The target is the endoribonuclease MazF1 from Rugosimonospora.

Target sequence: MVTGAARRGDAGGGPRSAEVRPISGRRSPHPRRGQVYWLDVPGVGRRPWLIVSADEINRTAELDHVVAVRVSTADRRRHLPTVVALGPGEPLSGSVLAGTVMQVRRDRFVELAGTLSPDVMSSVDIALRETLGLR

Starting nanobody, numbered sequentially along the chain: QVQLVESGGRLVQTGGSLRLSCAASGDTFSLPLVGWFRQAPGKEREFVAAIFWSDDSTYYADSVAGRFTISRDNAKNTVALQMNSLKPEDTAIYYCAAVLLGSSDLRYLYWGQGTQVTVSS

All structures and binding outcomes here come from computational prediction, and none has been measured.

The first round tries S104T in the nanobody's CDR3, which is predicted to leave the stability of the complex about the same. Serine hydrogen-bonds to target H65, while threonine simply rests against it. Some framework contacts with target V2 and T3 also go, at no apparent cost. The starting design remains the parent sequence, the best so far and the base for the next mutation.

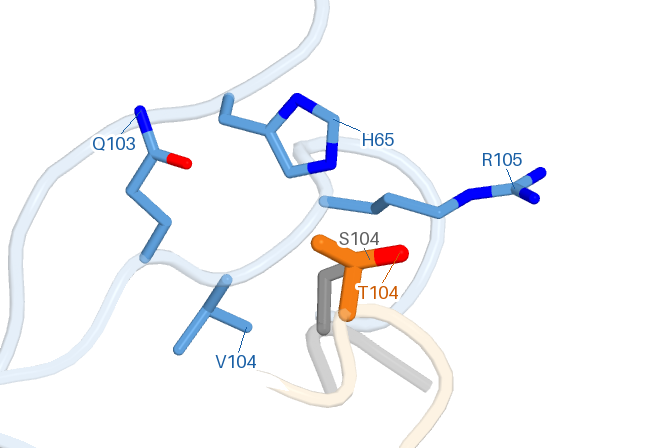
S104T is shown with target H65, Q103, V104 and R105, with the old side chain in gray, the new one in orange and target residues in blue. Each close-up shows one of several predicted models, with close polar atoms joined by dashes; the text counts only contacts that most of the models share.

At the same position, S104R is predicted to destabilize the complex. In place of the hydrogen bond to target H65, the arginine lies against target R105, putting like charges together. Neighboring binder D105 loses its salt bridge to R105 and its backbone hydrogen bond to target R108. Repulsion is the likely cause, and serine stays.

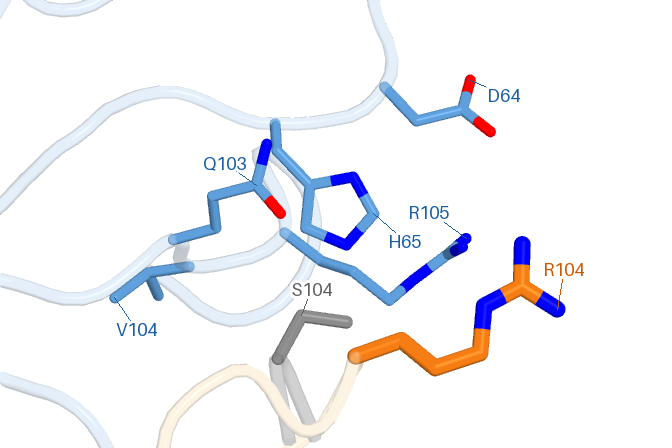
S104R is shown with target D64, H65, Q103, V104 and R105.

Next comes D105E in CDR3, and the prediction is a less stable complex. Aspartate pairs with target R105 and makes a backbone hydrogen bond with target R108. The longer glutamate forms its salt bridge with R108 instead, and binder S104 loses its bond to target H65. The new pairing apparently does not make up for the old arrangement, so the mutation is dropped.

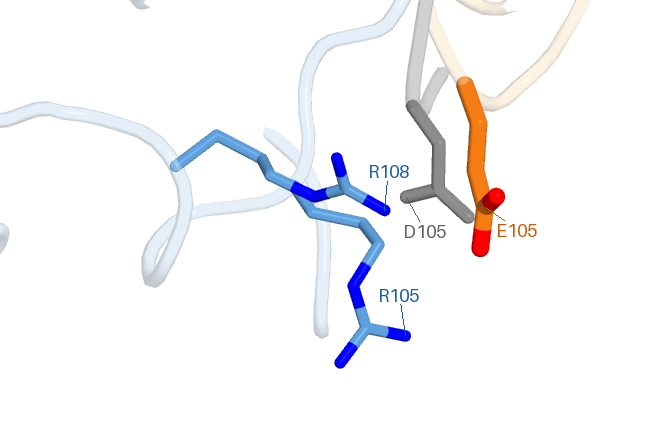
D105E is shown with target R105 and R108.

Combining L33D in CDR1 with D55Y in CDR2 is predicted to destabilize the complex severely. In the parent, binder L33 grazes target V41 and V44, while binder D55 forms a salt bridge with target R70, hydrogen-bonds to S72 and touches L97. The double mutant cannot be placed reliably on the target, so its contacts are uncertain. Putting a charge beside valines and removing a salt bridge could both hurt, and this round cannot separate them. Neither is kept.

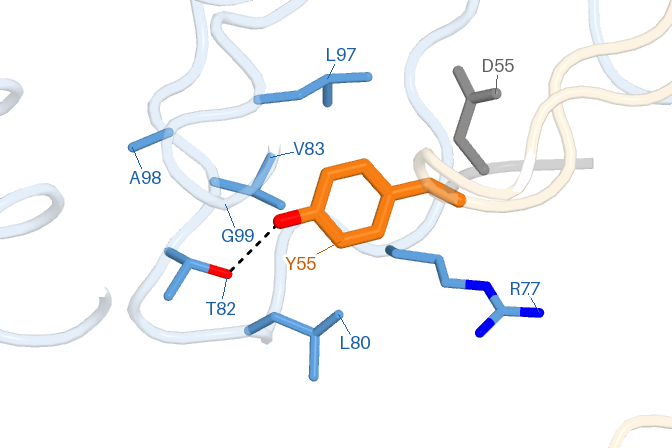
D55Y is shown with target R77, L80, T82, V83, L97, A98 and G99.

S54D, in CDR2, is predicted to stabilize the complex. Serine's hydrogen bond to target R70 becomes a salt bridge, and the aspartate adds a backbone hydrogen bond with target R77 and contact with L97. The nanobody shifts, giving up some contacts of its framework F37 and F47. A second carboxylate beside binder D55 plausibly suits this arginine-rich patch, and the mutant becomes the parent sequence.

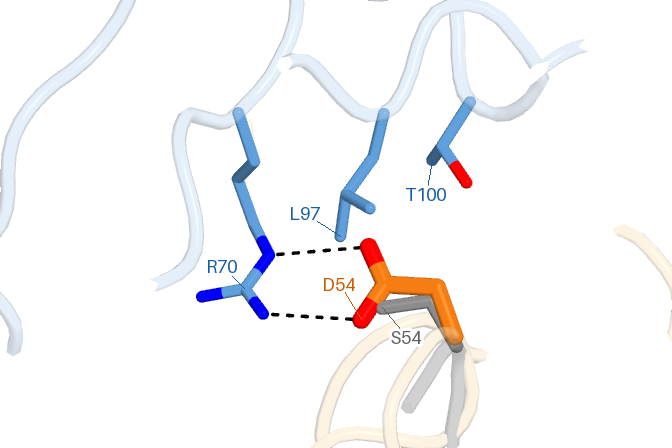
S54D is shown with target R70, L97 and T100.

Lengthening that side chain with D54E destabilizes the predicted complex. Glutamate loses the salt bridge to target R70 and trades the backbone hydrogen bond with R77 for one with R78, lying against L97 and T100. The binder moves again, and its S57 picks up a hydrogen bond to R70. Since the charge is unchanged, reach seems to be what matters, and D54 is retained.

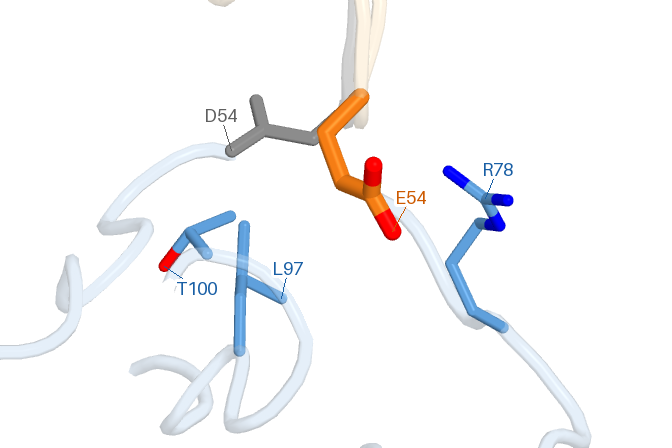
D54E is shown with target R78, L97 and T100, with the old binder laid onto the new pose.

D55Y, now alone on the S54D parent, is predicted to destabilize the complex. The tyrosine finds plenty to touch in a shifted pose, contacting target R77, L80, V83, L97 and T100 and hydrogen-bonding to T82. But the aspartate's bonds to target R70 and S72 are gone, and binder D54 loses its hold on target R77 and L97. Broader contact does not seem to replace well-placed polar bonds here, so the parent stands.

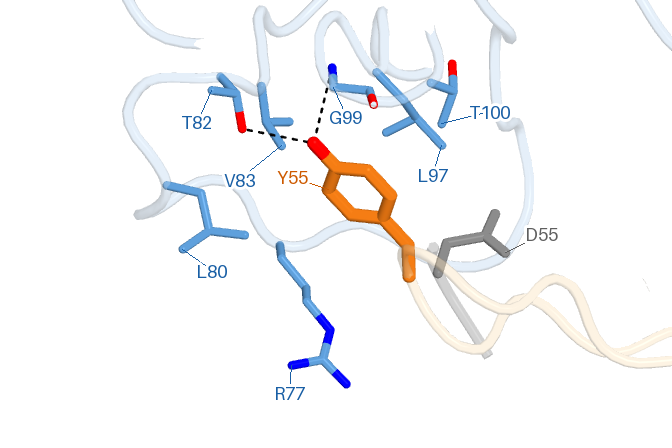
D55Y is shown with target R77, L80, T82, V83, L97, G99 and T100.

The following round pairs P32L in CDR1 with D105E in CDR3, and a more stable complex is predicted. Leucine sits against target M102, as proline did, and may give the methionine a better hydrophobic partner. Binder D105 only skims target R105 and R108 in this parent, whereas E105 makes a backbone hydrogen bond with R108. The pose shifts, and binder D56 loses a salt bridge to target R77. D105E alone was unfavorable earlier, but in a different background, so neither mutation can take the credit. Both are carried forward.

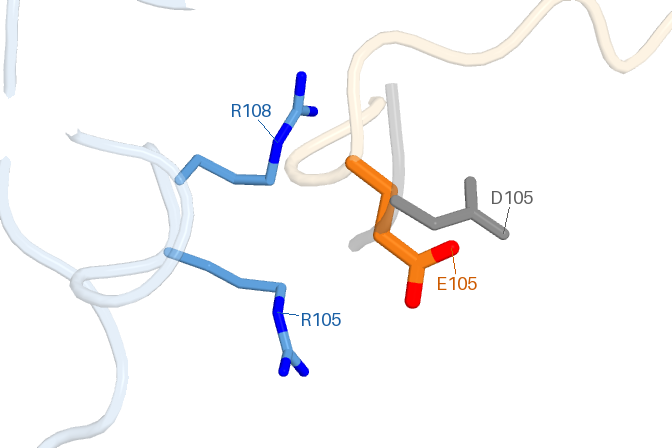
D105E is shown with target R105 and R108, with the old binder laid onto the new pose.

With L101I in CDR3, predicted stability is essentially unchanged. Leucine brushes target T100 and M102, and isoleucine adds equally faint contact with G99 and V101, while binder E105 loses its bond to target R108. The position seems too loosely engaged for branching to matter, and leucine stays.

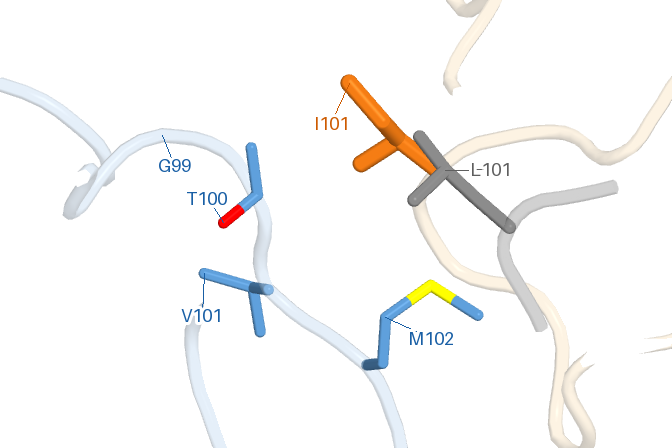
L101I is shown with target G99, T100, V101 and M102.

The CDR3 charge reversal R107E is predicted neither to stabilize nor to destabilize the complex. Neither side chain makes lasting contact with the target, although binder D56 loses a salt bridge to target R76. Extra negative charge seems to offer little without a partner, even against such a basic surface. The parent sequence is unchanged.

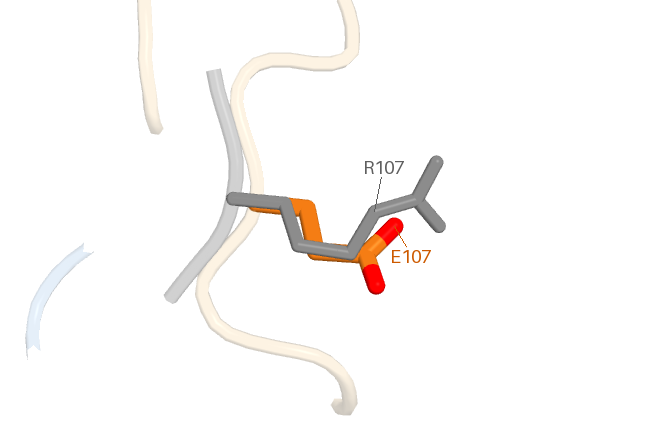
R107E is shown alone, as no target residue is close enough to be drawn.

V99I, also in CDR3, is predicted to make the complex more stable. Valine has no persistent contact, and the slightly larger isoleucine just reaches target V41 and P42. Elsewhere, binder S104 settles against target Q103 and V104, and binder L33 leaves target V44. The direct contact is too light to explain much, so the gain may come from how the loop sits. This is the new parent sequence.

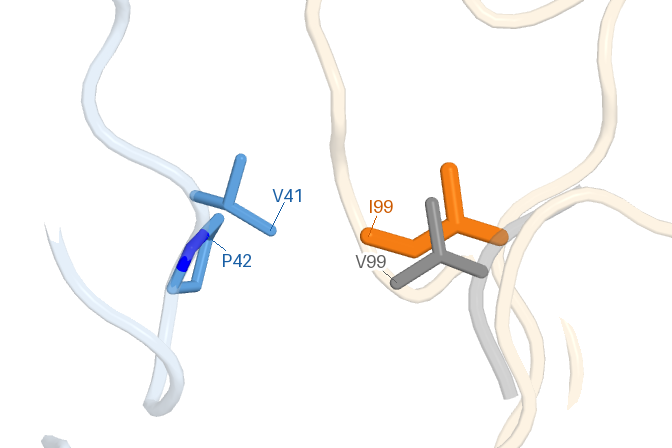
V99I is shown with target V41 and P42.

For A50I in CDR2, the prediction is destabilization. Alanine only grazes target V44, and isoleucine makes fuller contact with it. However, binder F52 loses contact with target R47, binder D54 no longer lies against target R70, and binder D55 loses a backbone hydrogen bond with target R76. The added bulk may push the rest of CDR2 out of position, so alanine remains.

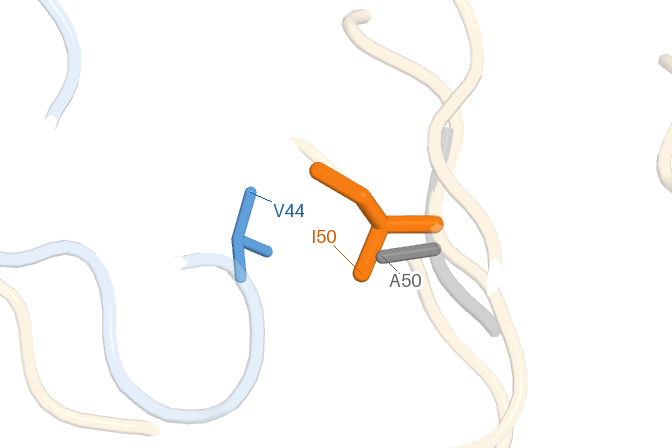
A50I is shown with target V44.

D55H is predicted to destabilize the complex drastically. The parent's aspartate bonds to target R70, S72 and R76 and touches L97, while the histidine variant yields no trustworthy binding mode to compare. Like tyrosine, histidine is bulkier and lacks the negative charge, which suggests that this site needs a compact carboxylate. D55 is kept.

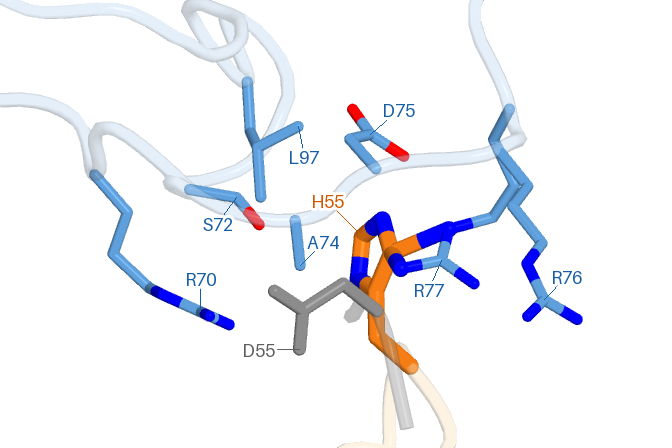
D55H is shown with target R70, S72, A74, D75, R76, R77 and L97.

Back in CDR3, E105S has no appreciable effect on predicted stability. Serine gives up glutamate's contact with target R105 but keeps the backbone hydrogen bond with R108, and binder S104 gains contact with target H65. The acidic side chain therefore looks dispensable in this background. With nothing gained, the parent keeps E105.

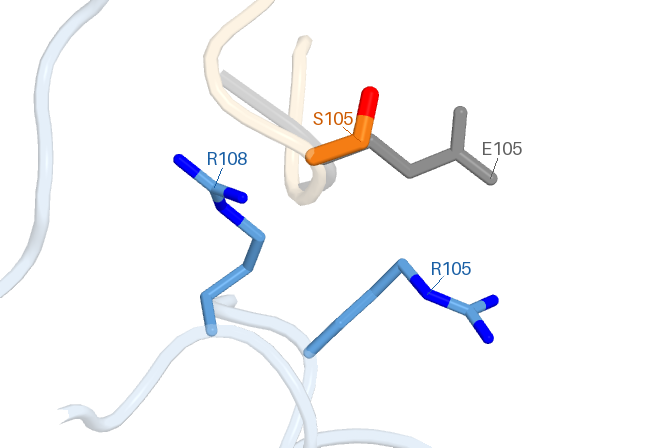
E105S is shown with target R105 and R108.

E105S together with its neighbor L106H is predicted to destabilize the complex. Serine again holds the bond to target R108. Histidine keeps leucine's contacts with target L39, W49 and M102 and extends to V104 and R108, but binder S104 comes away from target Q103 and V104, and binder F52 from target R47. Because E105S alone was neutral, L106H is the likely cause, probably because a polar ring suits this hydrophobic patch poorly. The pair is discarded.

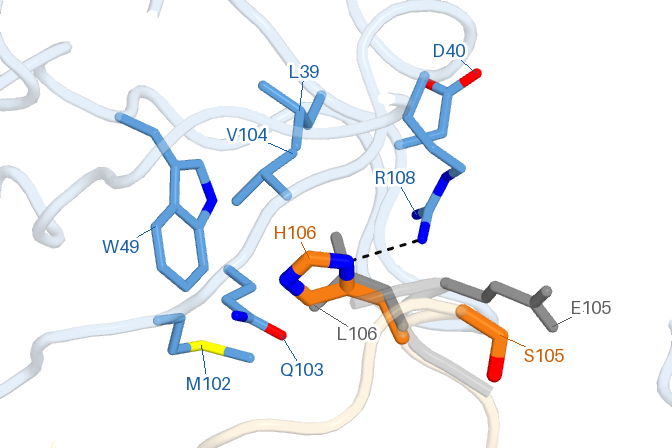
L106H and E105S are shown with target L39, D40, W49, M102, Q103, V104 and R108.

A large destabilization is predicted for S57Y in CDR2. Serine sits at the fringe of target R70, whereas tyrosine leans on target A74. Binder D54 loses a hydrogen bond to target T100, and binder S104 loses contact with target V104. The ring may crowd the loop, though these changes do not fully explain so large an effect. Serine stays.

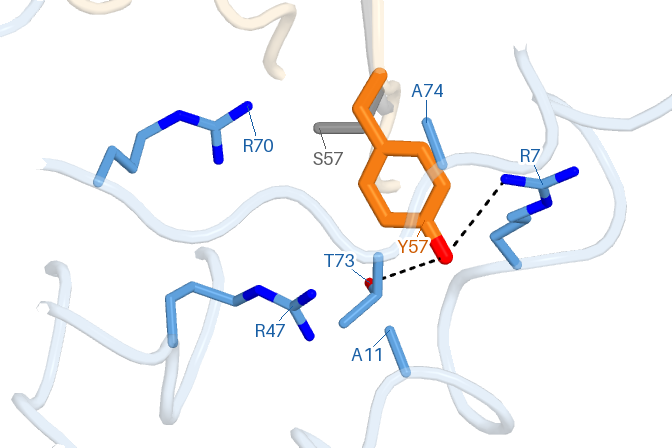
S57Y is shown with target R7, A11, R47, R70, T73 and A74.

D54G in CDR2 plus S104D in CDR3 is predicted to destabilize the complex strongly. Glycine keeps none of the aspartate's contacts with target R70, L97 and T100. Binder D104 rests against target H65, losing serine's contacts with target Q103 and V104 and its backbone-to-backbone hydrogen bond with R105. Both loops lose a foothold, so the blame cannot be divided, and neither mutation is carried forward.

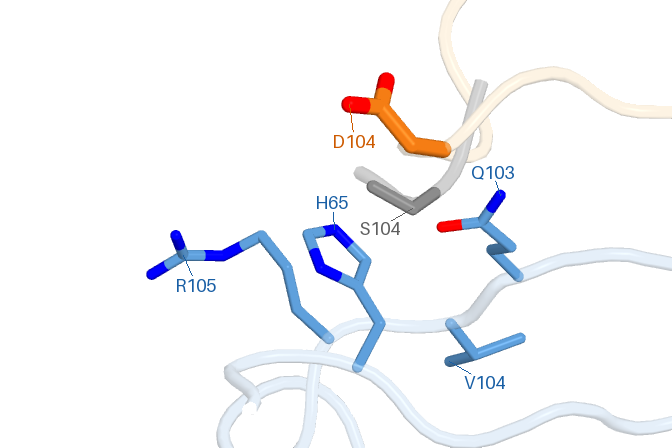
S104D is shown with target H65, Q103, V104 and R105.

F52Y, in CDR2, is predicted to make the complex less stable. Phenylalanine lies against target R47 and R70, but tyrosine keeps only R70. Binder D54 also loses its hydrogen bond to target T100, despite regaining a backbone bond with R77, and binder F47 leaves target V44. The added hydroxyl may be hard to accommodate, and phenylalanine is retained.

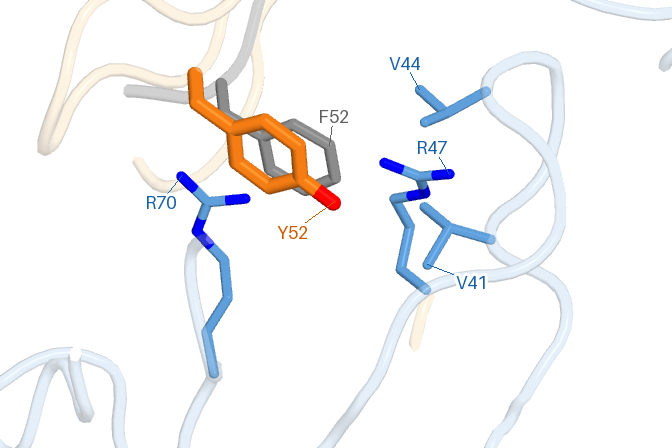
F52Y is shown with target V41, V44, R47 and R70.

The best design overall carries P32L, S54D, V99I and D105E. Its complex is predicted to be far more stable than the starting one, and its interface is modelled with confidence.

Final sequence: QVQLVESGGRLVQTGGSLRLSCAASGDTFSLLLVGWFRQAPGKEREFVAAIFWDDDSTYYADSVAGRFTISRDNAKNTVALQMNSLKPEDTAIYYCAAILLGSSELRYLYWGQGTQVTVSS

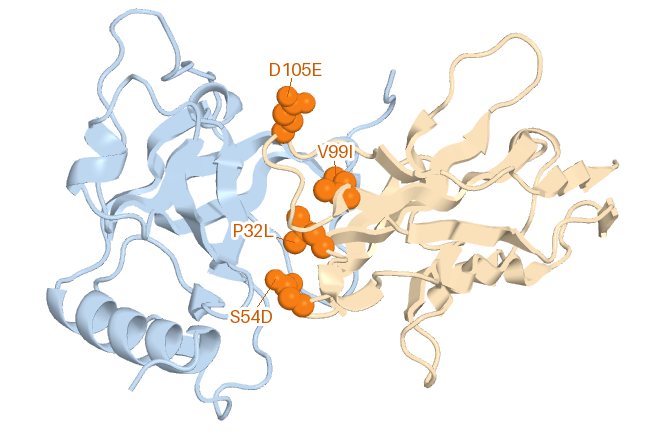
The whole final complex is shown with the target in pale blue, the binder in pale orange and the side chains that differ from the start as orange spheres.

Against this target, the predictions favor short acidic side chains in CDR2. Binder D54 and D55 both pair with target R70, and binder D56 pairs with target R76. Around them, the preference is for phenylalanine at binder position 52 and small residues at 50 and 57. Binder T58, Y59, Y60 and D62 hold target R7, R8 and G9, and framework F37 and F47 contact the target's N-terminal segment too, though none of these was mutated.

In CDR3, the predictions favor leucine at binder position 106 against target L39, W49 and M102, isoleucine at 99, and a small uncharged residue at 104. Binder Y108 bonds to the backbone of target P42, and L32 in CDR1 also contacts target M102, though its separate contribution is unknown. Binder positions 101, 105 and 107 tolerate some change. What the predictions disfavor is a ring at 55, a longer acid at 54, bulk at 50 or 57, a hydroxyl on the ring at 52, a positive charge at 104 and, probably, a polar ring at 106.